# Side-chain replacements in a minibinder against a bacterial acetyllysine N-acetyltransferase

The starting design was a 65-residue minibinder with two helices, and it had no reliably predicted position on its target, a bacterial protein acetyllysine N-acetyltransferase. All structures and binding outcomes here were computed, and none came from an experiment.

Target sequence: MSNHALENAAQAIRQSRCTMSFTGAGISVESGIPPFRGPGGVWSKYDPGKFEKAYFKRHPKEVWPLLKKVFYDLLDDAEPNAAHYALAELEAAGKLAGVVTQNIDSLHQAAGSATVHEYHGSIRRMQCMSCRIFFDANAISLERLPPPCPACGGLLKPDFIFFGEGIPTDVHRAATDLAKQADVCLVVGTGGQVMPAGRIPYIVKNRGGTVIEINLHDSDYSYTLSDYYLQGKAGVRLPELVRAVLG

Starting binder: MEEEIMEEFEEFEFDAINAYIKIDRFKKNLKNLTKQEQKVRYYELKNQVEQMEKTLEEIKELLEE

Backbone model:
Amino acid sequence: MSNHALENAAQAIRQSRCTMSFTGAGISVESGIPPFRGPGGVWSKYDPGKFEKAYFKRHPKEVWPLLKKVFYDLLDDAEPNAAHYALAELEAAGKLAGVVTQNIDSLHQAAGSATVHEYHGSIRRMQCMSCRIFFDANAISLERLPPPCPACGGLLKPDFIFFGEGIPTDVHRAATDLAKQADVCLVVGTGGQVMPAGRIPYIVKNRGGTVIEINLHDSDYSYTLSDYYLQGKAGVRLPELVRAVLG
Amino acid sequence: MEEEIMEEFEEFEFDAINAYIKIDRFKKNLKNLTKQEQKVRYYELKNQVEQMEKTLEEIKELLEE
Repeated sequence: MSNHALENAAQAIRQSRCTMSFTGAGISVESGIPPFRGPGGVWSKYDPGKFEKAYFKRHPKEVWPLLKKVFYDLLDDAEPNAAHYALAELEAAGKLAGVVTQNIDSLHQAAGSATVHEYHGSIRRMQCMSCRIFFDANAISLERLPPPCPACGGLLKPDFIFFGEGIPTDVHRAATDLAKQADVCLVVGTGGQVMPAGRIPYIVKNRGGTVIEINLHDSDYSYTLSDYYLQGKAGVRLPELVRAVLG
Repeated sequence: MEEEIMEEFEEFEFDAINAYIKIDRFKKNLKNLTKQEQKVRYYELKNQVEQMEKTLEEIKELLEE
């Protein structure tokens, strides 16, 4: 992409009082995690209705093997890529206030990001649907499915958003409060098609902020709100941008 | 207080407009979507409607203060 767009985006971040990042599946593709939507994605292979919360509650013995196969087996070996590390570096330099992510893979945290709002939850946690206690997913054996709650024997559910669930109020407020404070939003690997998360960059723009987009392909954001569009792989473009900001 | 409720109104309004656009796109592209893709679009709309209901509950609570 042109040096003008990169230089202007870097300048916007350097001059920003509060920069946030809004990330989606595209930032994690280079870590080996396919997107859920589209050809070759998870939903092309699996019936999304089985991942509805009500269906899960009625059929946990059927759904848990799918949860393990689709999410836990896939993500066990995933590691952060250069894009995740670039955001963590930007935060450590005091130039990024936080990340709002649609991803459940926890790779922002694995790369060292401290302020991460997991808008759709995380595979790192499970909650018992009976006693409501949260558990670290790493402490739960998946050799027996459904895995029993260690405290009460009840049904454990991964702490990420199933179809039929709303966004938890605390994470919704944290993400929107950050967006209201931010004067720059760095959008990486998301096209704005999943609501309510996709609203986040519009909050920044509508309050007079600047939107910087890093995506492989044009998106709804490219046509509606992006001030600077750095087309390319997140693992290439994001480190380039961060070097230009800090350099 | 009034700033909080106006923000919830604006969120609801944004979601309603977006849902209308999504339904329109879904109808226009229906023949080009596989059965699995149609199901994904449906569940995404369902989640959006449920979030709009949560926003409406926040509005109700603020009006009752």

Each candidate was built on the baseline, the best design up to that point, and compared with it. Replacements always refer to the binder.

## 1. E11D

The predicted effect of E11D was negative. It shortened an acidic side chain in the binder's first helix while keeping the charge. Neither version settled reliably on the target, so no contact could explain the difference, and Glu11 stayed.

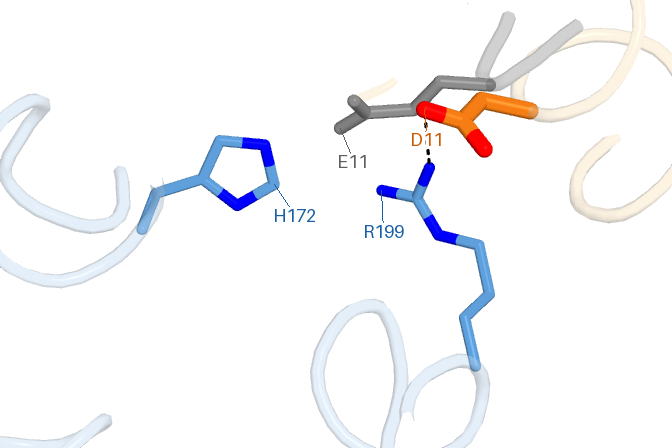
E11D is shown near target His172 and Arg199, with the old side chain in gray, the new one in orange and target residues in blue. These views use one predicted model apiece and draw its polar contacts as dashes; the discussion ignores those that don't recur across predictions.

## 2. E7R/K54R

E7R/K54R came out behind in the prediction. The pair reversed a charge in the first helix and exchanged one basic residue for another in the second. Placement remained uncertain and the two effects could not be separated; both replacements were dropped.

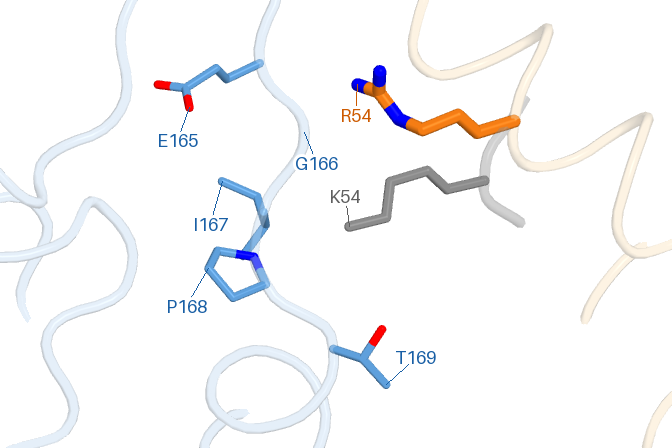
K54R is shown with the target stretch from Glu165 to Thr169.

## 3. E44V

With E44V, predicted affinity was lower. A carboxylate in the second helix gave way to a small, branched hydrophobic group. Valine generally suits helices less well than glutamate, but without a dependable binding position the cause stayed open.

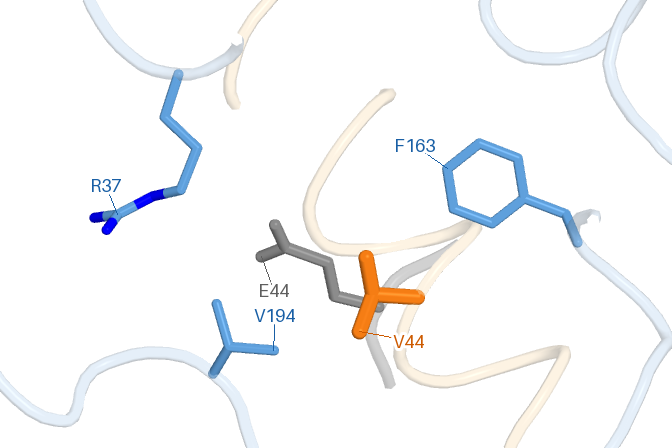
E44V is shown beside target Arg37, Phe163 and Val194.

## 4. F14Y

F14Y had a negative predicted effect. It added a hydroxyl to an aromatic ring in the first helix, making the tip more polar. The binder still found no definite seat, and Phe14 was retained.

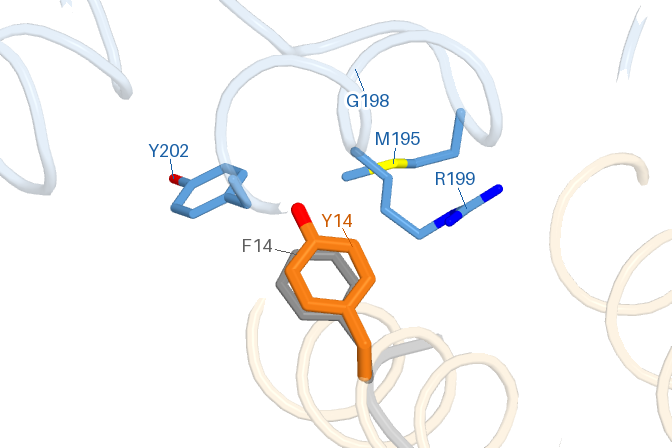
F14Y is shown with target Met195, Arg199 and Tyr202.

## 5. N18V/E58D

Predicted affinity was lower for N18V/E58D. The first helix traded an amide for a hydrophobic group, and an acid in the second became shorter. No trustworthy interface was available to explain the result, and the baseline stood.

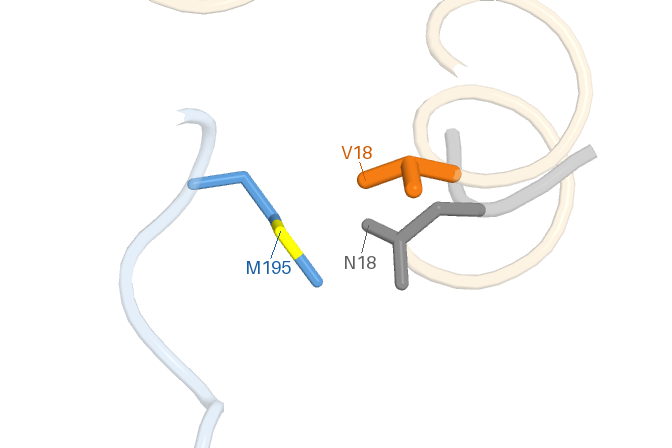
N18V is shown next to target Met195.

## 6. F14V/E44K

The F14V/E44K candidate fell behind in the prediction. It removed the ring from the first helix and turned a negative charge positive in the second. With the binding position still unresolved, the loss could be assigned to neither replacement.

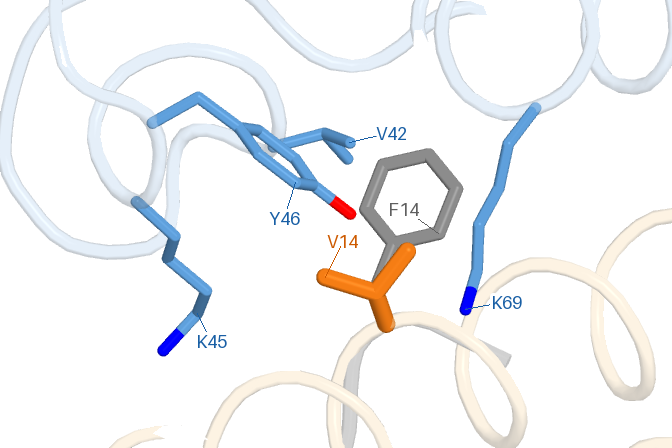
F14V is shown near target Val42, Lys45, Tyr46 and Lys69, with the old binder laid onto the new pose.

## 7. Q36N

The predicted effect of Q36N was positive. Shortening this second-helix amide by one methylene gave the binder a well-defined position on the target. Binder Asn36 hydrogen-bonded to the backbone of target Trp43 and Tyr46 and rested against target Pro48.

Backbone hydrogen bonds are sensitive to distance and angle, and the shorter, less flexible asparagine plausibly held its amide where they could form. This candidate became the baseline.

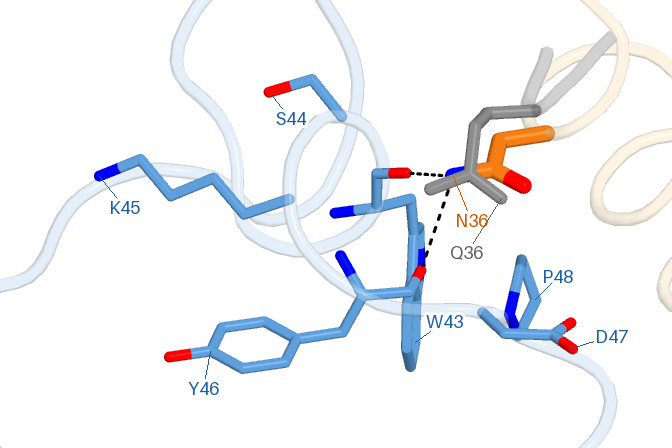
Q36N is shown with target residues Trp43 through Pro48.

## 8. E44N

E44N gave lower predicted affinity. In the new baseline, binder Glu44 formed a salt bridge with Arg37 in a target loop. A shorter, neutral asparagine could not supply that charge pairing, and the binder's placement became uncertain again. The acid appeared to help anchor it, consistent with the earlier results for valine and lysine here.

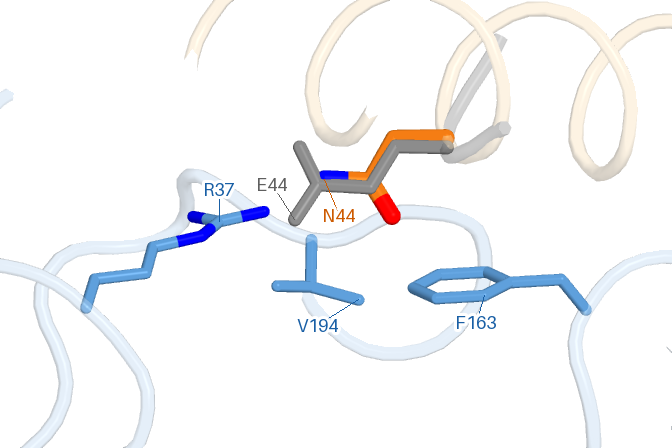
E44N is shown beside target Arg37, Phe163 and Val194.

## 9. E7L/F14Y

E7L/F14Y came out behind in the prediction. Binder Glu7 had paired with target Lys180, while binder Phe14 lay against target Met195, Arg199 and Tyr202. After the replacements, the binder had no dependable position. Leucine could not form the salt bridge, and the tyrosine hydroxyl may have fitted poorly, but either could have been responsible.

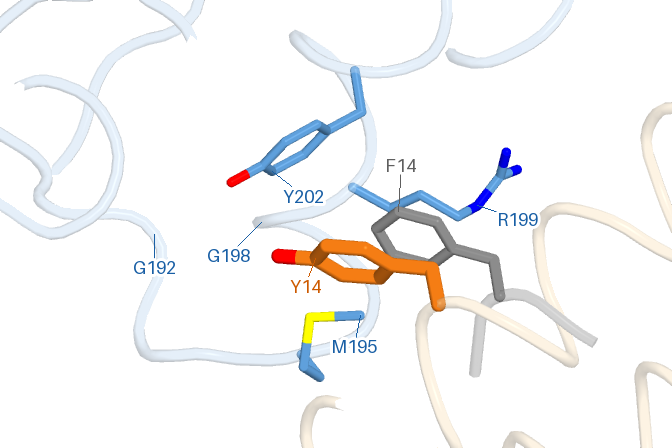
F14Y is shown among target Gly192, Met195, Gly198, Arg199 and Tyr202.

## 10. Q51E

For Q51E the predicted effect was negative. Binder Gln51, in the second helix, had leaned on target Pro196. Glutamate kept that contact and added a hydrogen bond to the backbone of target Ile167. The extra bond was not enough, perhaps because stripping water from a carboxylate beside nonpolar residues cost more than the bond returned.

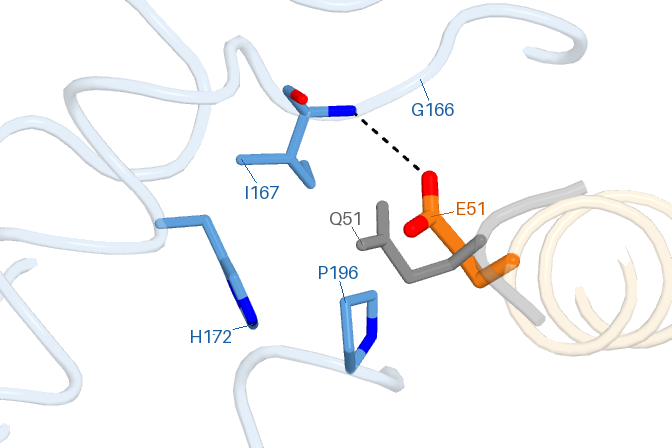
Q51E is shown with target Gly166, Ile167, His172 and Pro196.

## 11. F14I/Y43M

Predicted affinity was lower with F14I/Y43M. An aromatic ring disappeared from each helix: binder Phe14 from the patch around target Met195, and binder Tyr43 from its seat against target Gly49, Glu52 and Phe163. The defined binding position was lost too. The replacements were hydrophobic but lacked a broad, flat face, which may have mattered at either site.

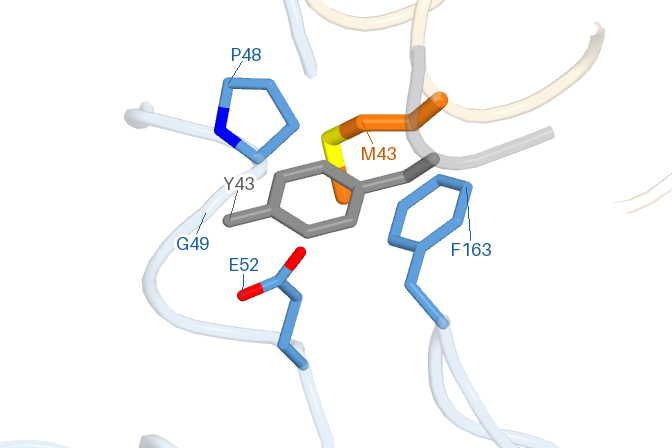
Y43M is shown against target Pro48, Gly49, Glu52 and Phe163.

## 12. K46R

K46R left predicted affinity essentially unchanged. Binder Lys46, in the second helix, had formed a salt bridge with target Glu52, whereas arginine made no lasting contact with the target. That bridge therefore seemed to contribute little, as is common for pairs exposed to water. The baseline kept its lysine.

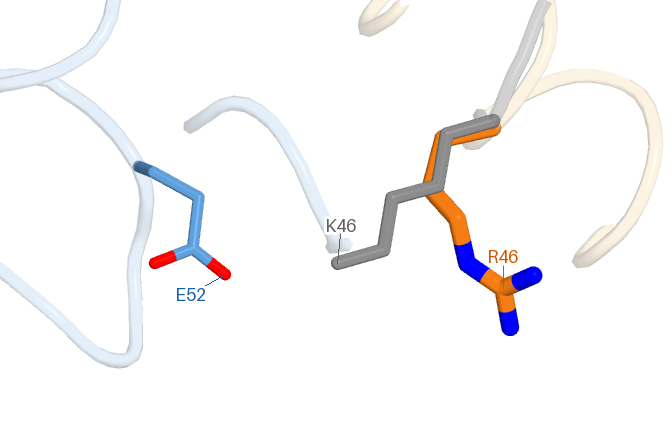
K46R is shown near target Glu52.

## 13. F14L/K54R

The predicted effect of F14L/K54R was negative. Of the binder phenylalanine's partners, leucine kept target Arg199 but lost Met195 and Tyr202. Binder Arg54 preserved the lysine's hydrogen bond to the backbone of target Ile167, and binder Asp15 gained a salt bridge with target Arg199. Reduced coverage at position 14 was the likelier cause, although the pair did not isolate it.

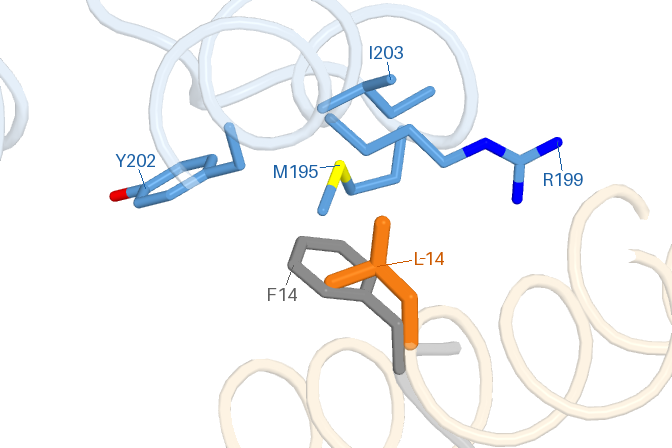
F14L is shown with target Met195, Arg199, Tyr202 and Ile203.

## 14. F14W

F14W came out behind in the prediction. The larger ring still touched target Arg199 and Tyr202 but no longer met Met195. Since every candidate with a smaller, larger or more polar residue here had fallen behind, the site seemed to favor phenylalanine's particular shape, though only tyrosine and tryptophan had been tried alone.

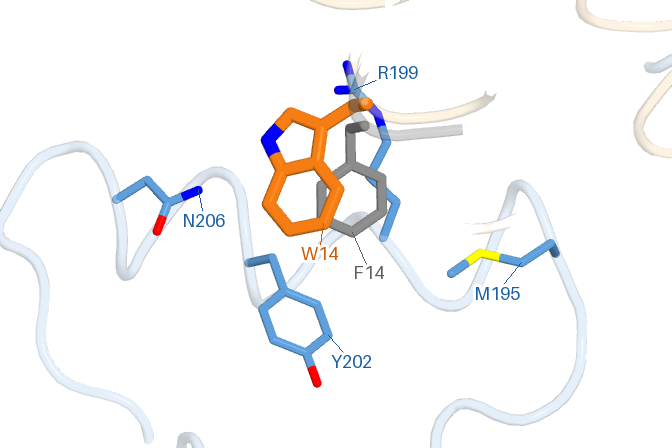
F14W is shown with target Met195, Arg199, Tyr202 and Asn206.

## 15. D15M

With D15M, predicted affinity was higher. Binder Asp15, in the first helix, had only grazed target Arg199. Methionine reached target Met195 and Pro196, and its flexible, nonpolar chain probably extended the hydrophobic contact made by neighboring binder Phe14. This seemed worth more than a charge that had been little used, and the replacement joined the baseline.

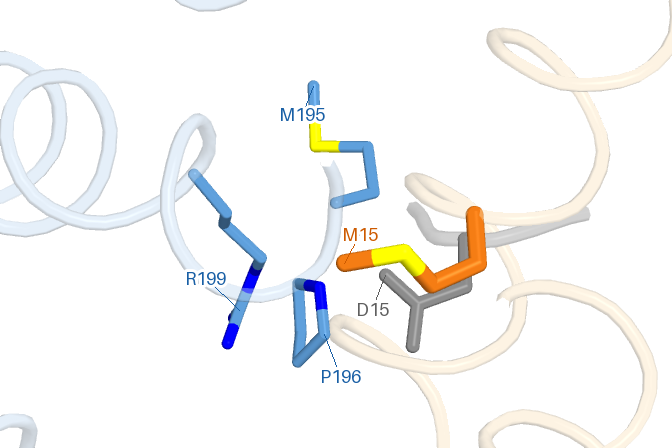
D15M is shown beside target Met195, Pro196 and Arg199.

## 16. Q51H/K60R

Q51H/K60R came out ahead in the prediction. Binder His51 kept the glutamine's contact with target Pro196 and added one with target His172. Binder position 60, also in the second helix, had no persistent partner on the target as either lysine or arginine.

The contacts pointed to histidine, whose largely neutral ring could offer a flat surface without the charge that glutamate had brought. A contribution from Arg60 could not be excluded, and both were carried forward.

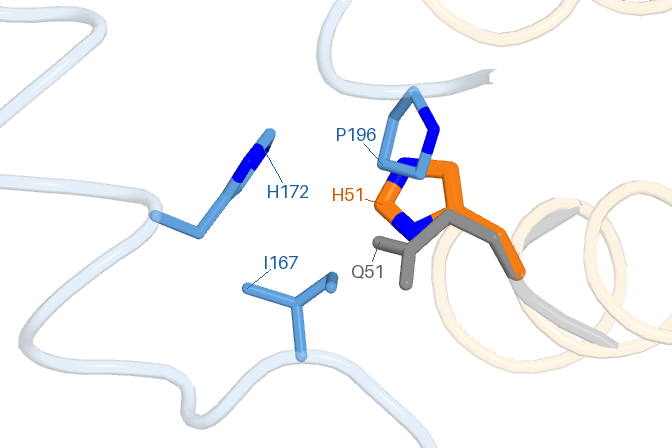
Q51H is shown with target Ile167, His172 and Pro196.

## 17. K46L/E50V

K46L/E50V had a positive predicted effect. In this baseline, binder Lys46 no longer held a stable target contact, and leucine in its place settled against target Gly164. Binder Glu50 had just brushed that glycine; valine lightly touched target Gly164, Glu165 and Gly166. Elsewhere, binder Asn47 gained contact with target Phe163, while binder Glu11 lost a hydrogen bond to target His172.

Uncharged side chains may have let the second helix sit more snugly on this glycine-rich loop, and removing Glu50 may have eased repulsion from target Glu165. Their separate contributions were unknown, and both were kept.

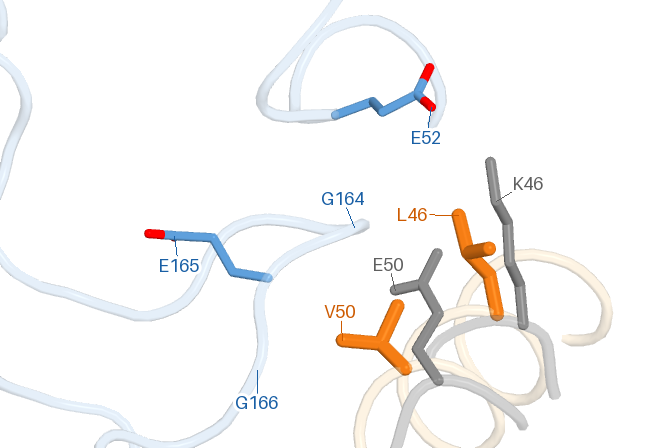
E50V and K46L are shown with target Glu52, Gly164, Glu165 and Gly166.

## The overall best design

The best design carried D15M/Q36N/K46L/E50V/Q51H/K60R. It came out far ahead of the starting design in the prediction, with a confidently modelled interface.

Final binder: MEEEIMEEFEEFEFMAINAYIKIDRFKKNLKNLTKNEQKVRYYELLNQVVHMEKTLEEIRELLEE

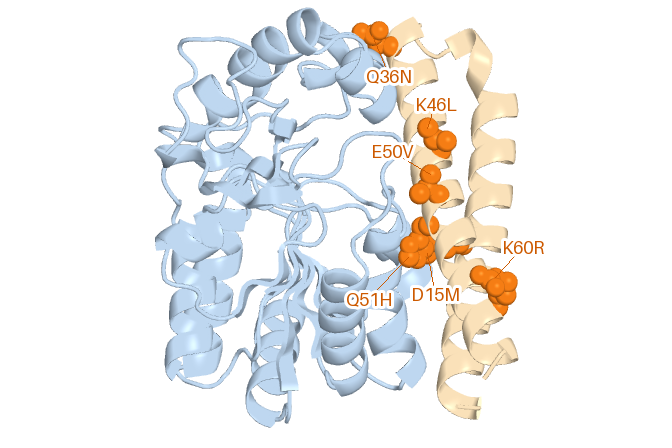
The whole final complex is shown with the target in pale blue, the binder in pale orange and side chains that differ from the start as orange spheres.

## What the predictions favored

On the binder's first helix, the predictions favored phenylalanine at 14 and methionine at 15, together covering target Met195, Pro196, Arg199 and Tyr202. On the second, they favored a short amide at 36 to reach the backbone of target Trp43 and Tyr46, and an acid at 44 facing target Arg37. Support for tyrosine at 43, histidine at 51, leucine at 46 and valine at 50 came only from paired replacements. It suggested rings against target Phe163 and Pro196, and nonpolar side chains along the loop at target Gly164.

Polar contacts completed the modelled interface. Binder Glu7, Glu11, Arg25, Lys39 and Glu58 paired with target Lys180, Arg199, Asp220, Asp47 and Arg173, respectively. Binder Lys22, Asn47 and Lys54 hydrogen-bonded to the backbone of target Gln193, Gly164 and Ile167, although the value of these contacts was not tested individually. Binder Arg41 remained close to target Arg37, a possible repulsion that no candidate addressed.

The predictions argued against reshaping binder Phe14, removing the acid at 44 or placing one at 51. An added hydrogen bond or salt bridge did not ensure higher predicted affinity. What they favored was well-fitted nonpolar surface, held in place by polar groups of suitable length and charge.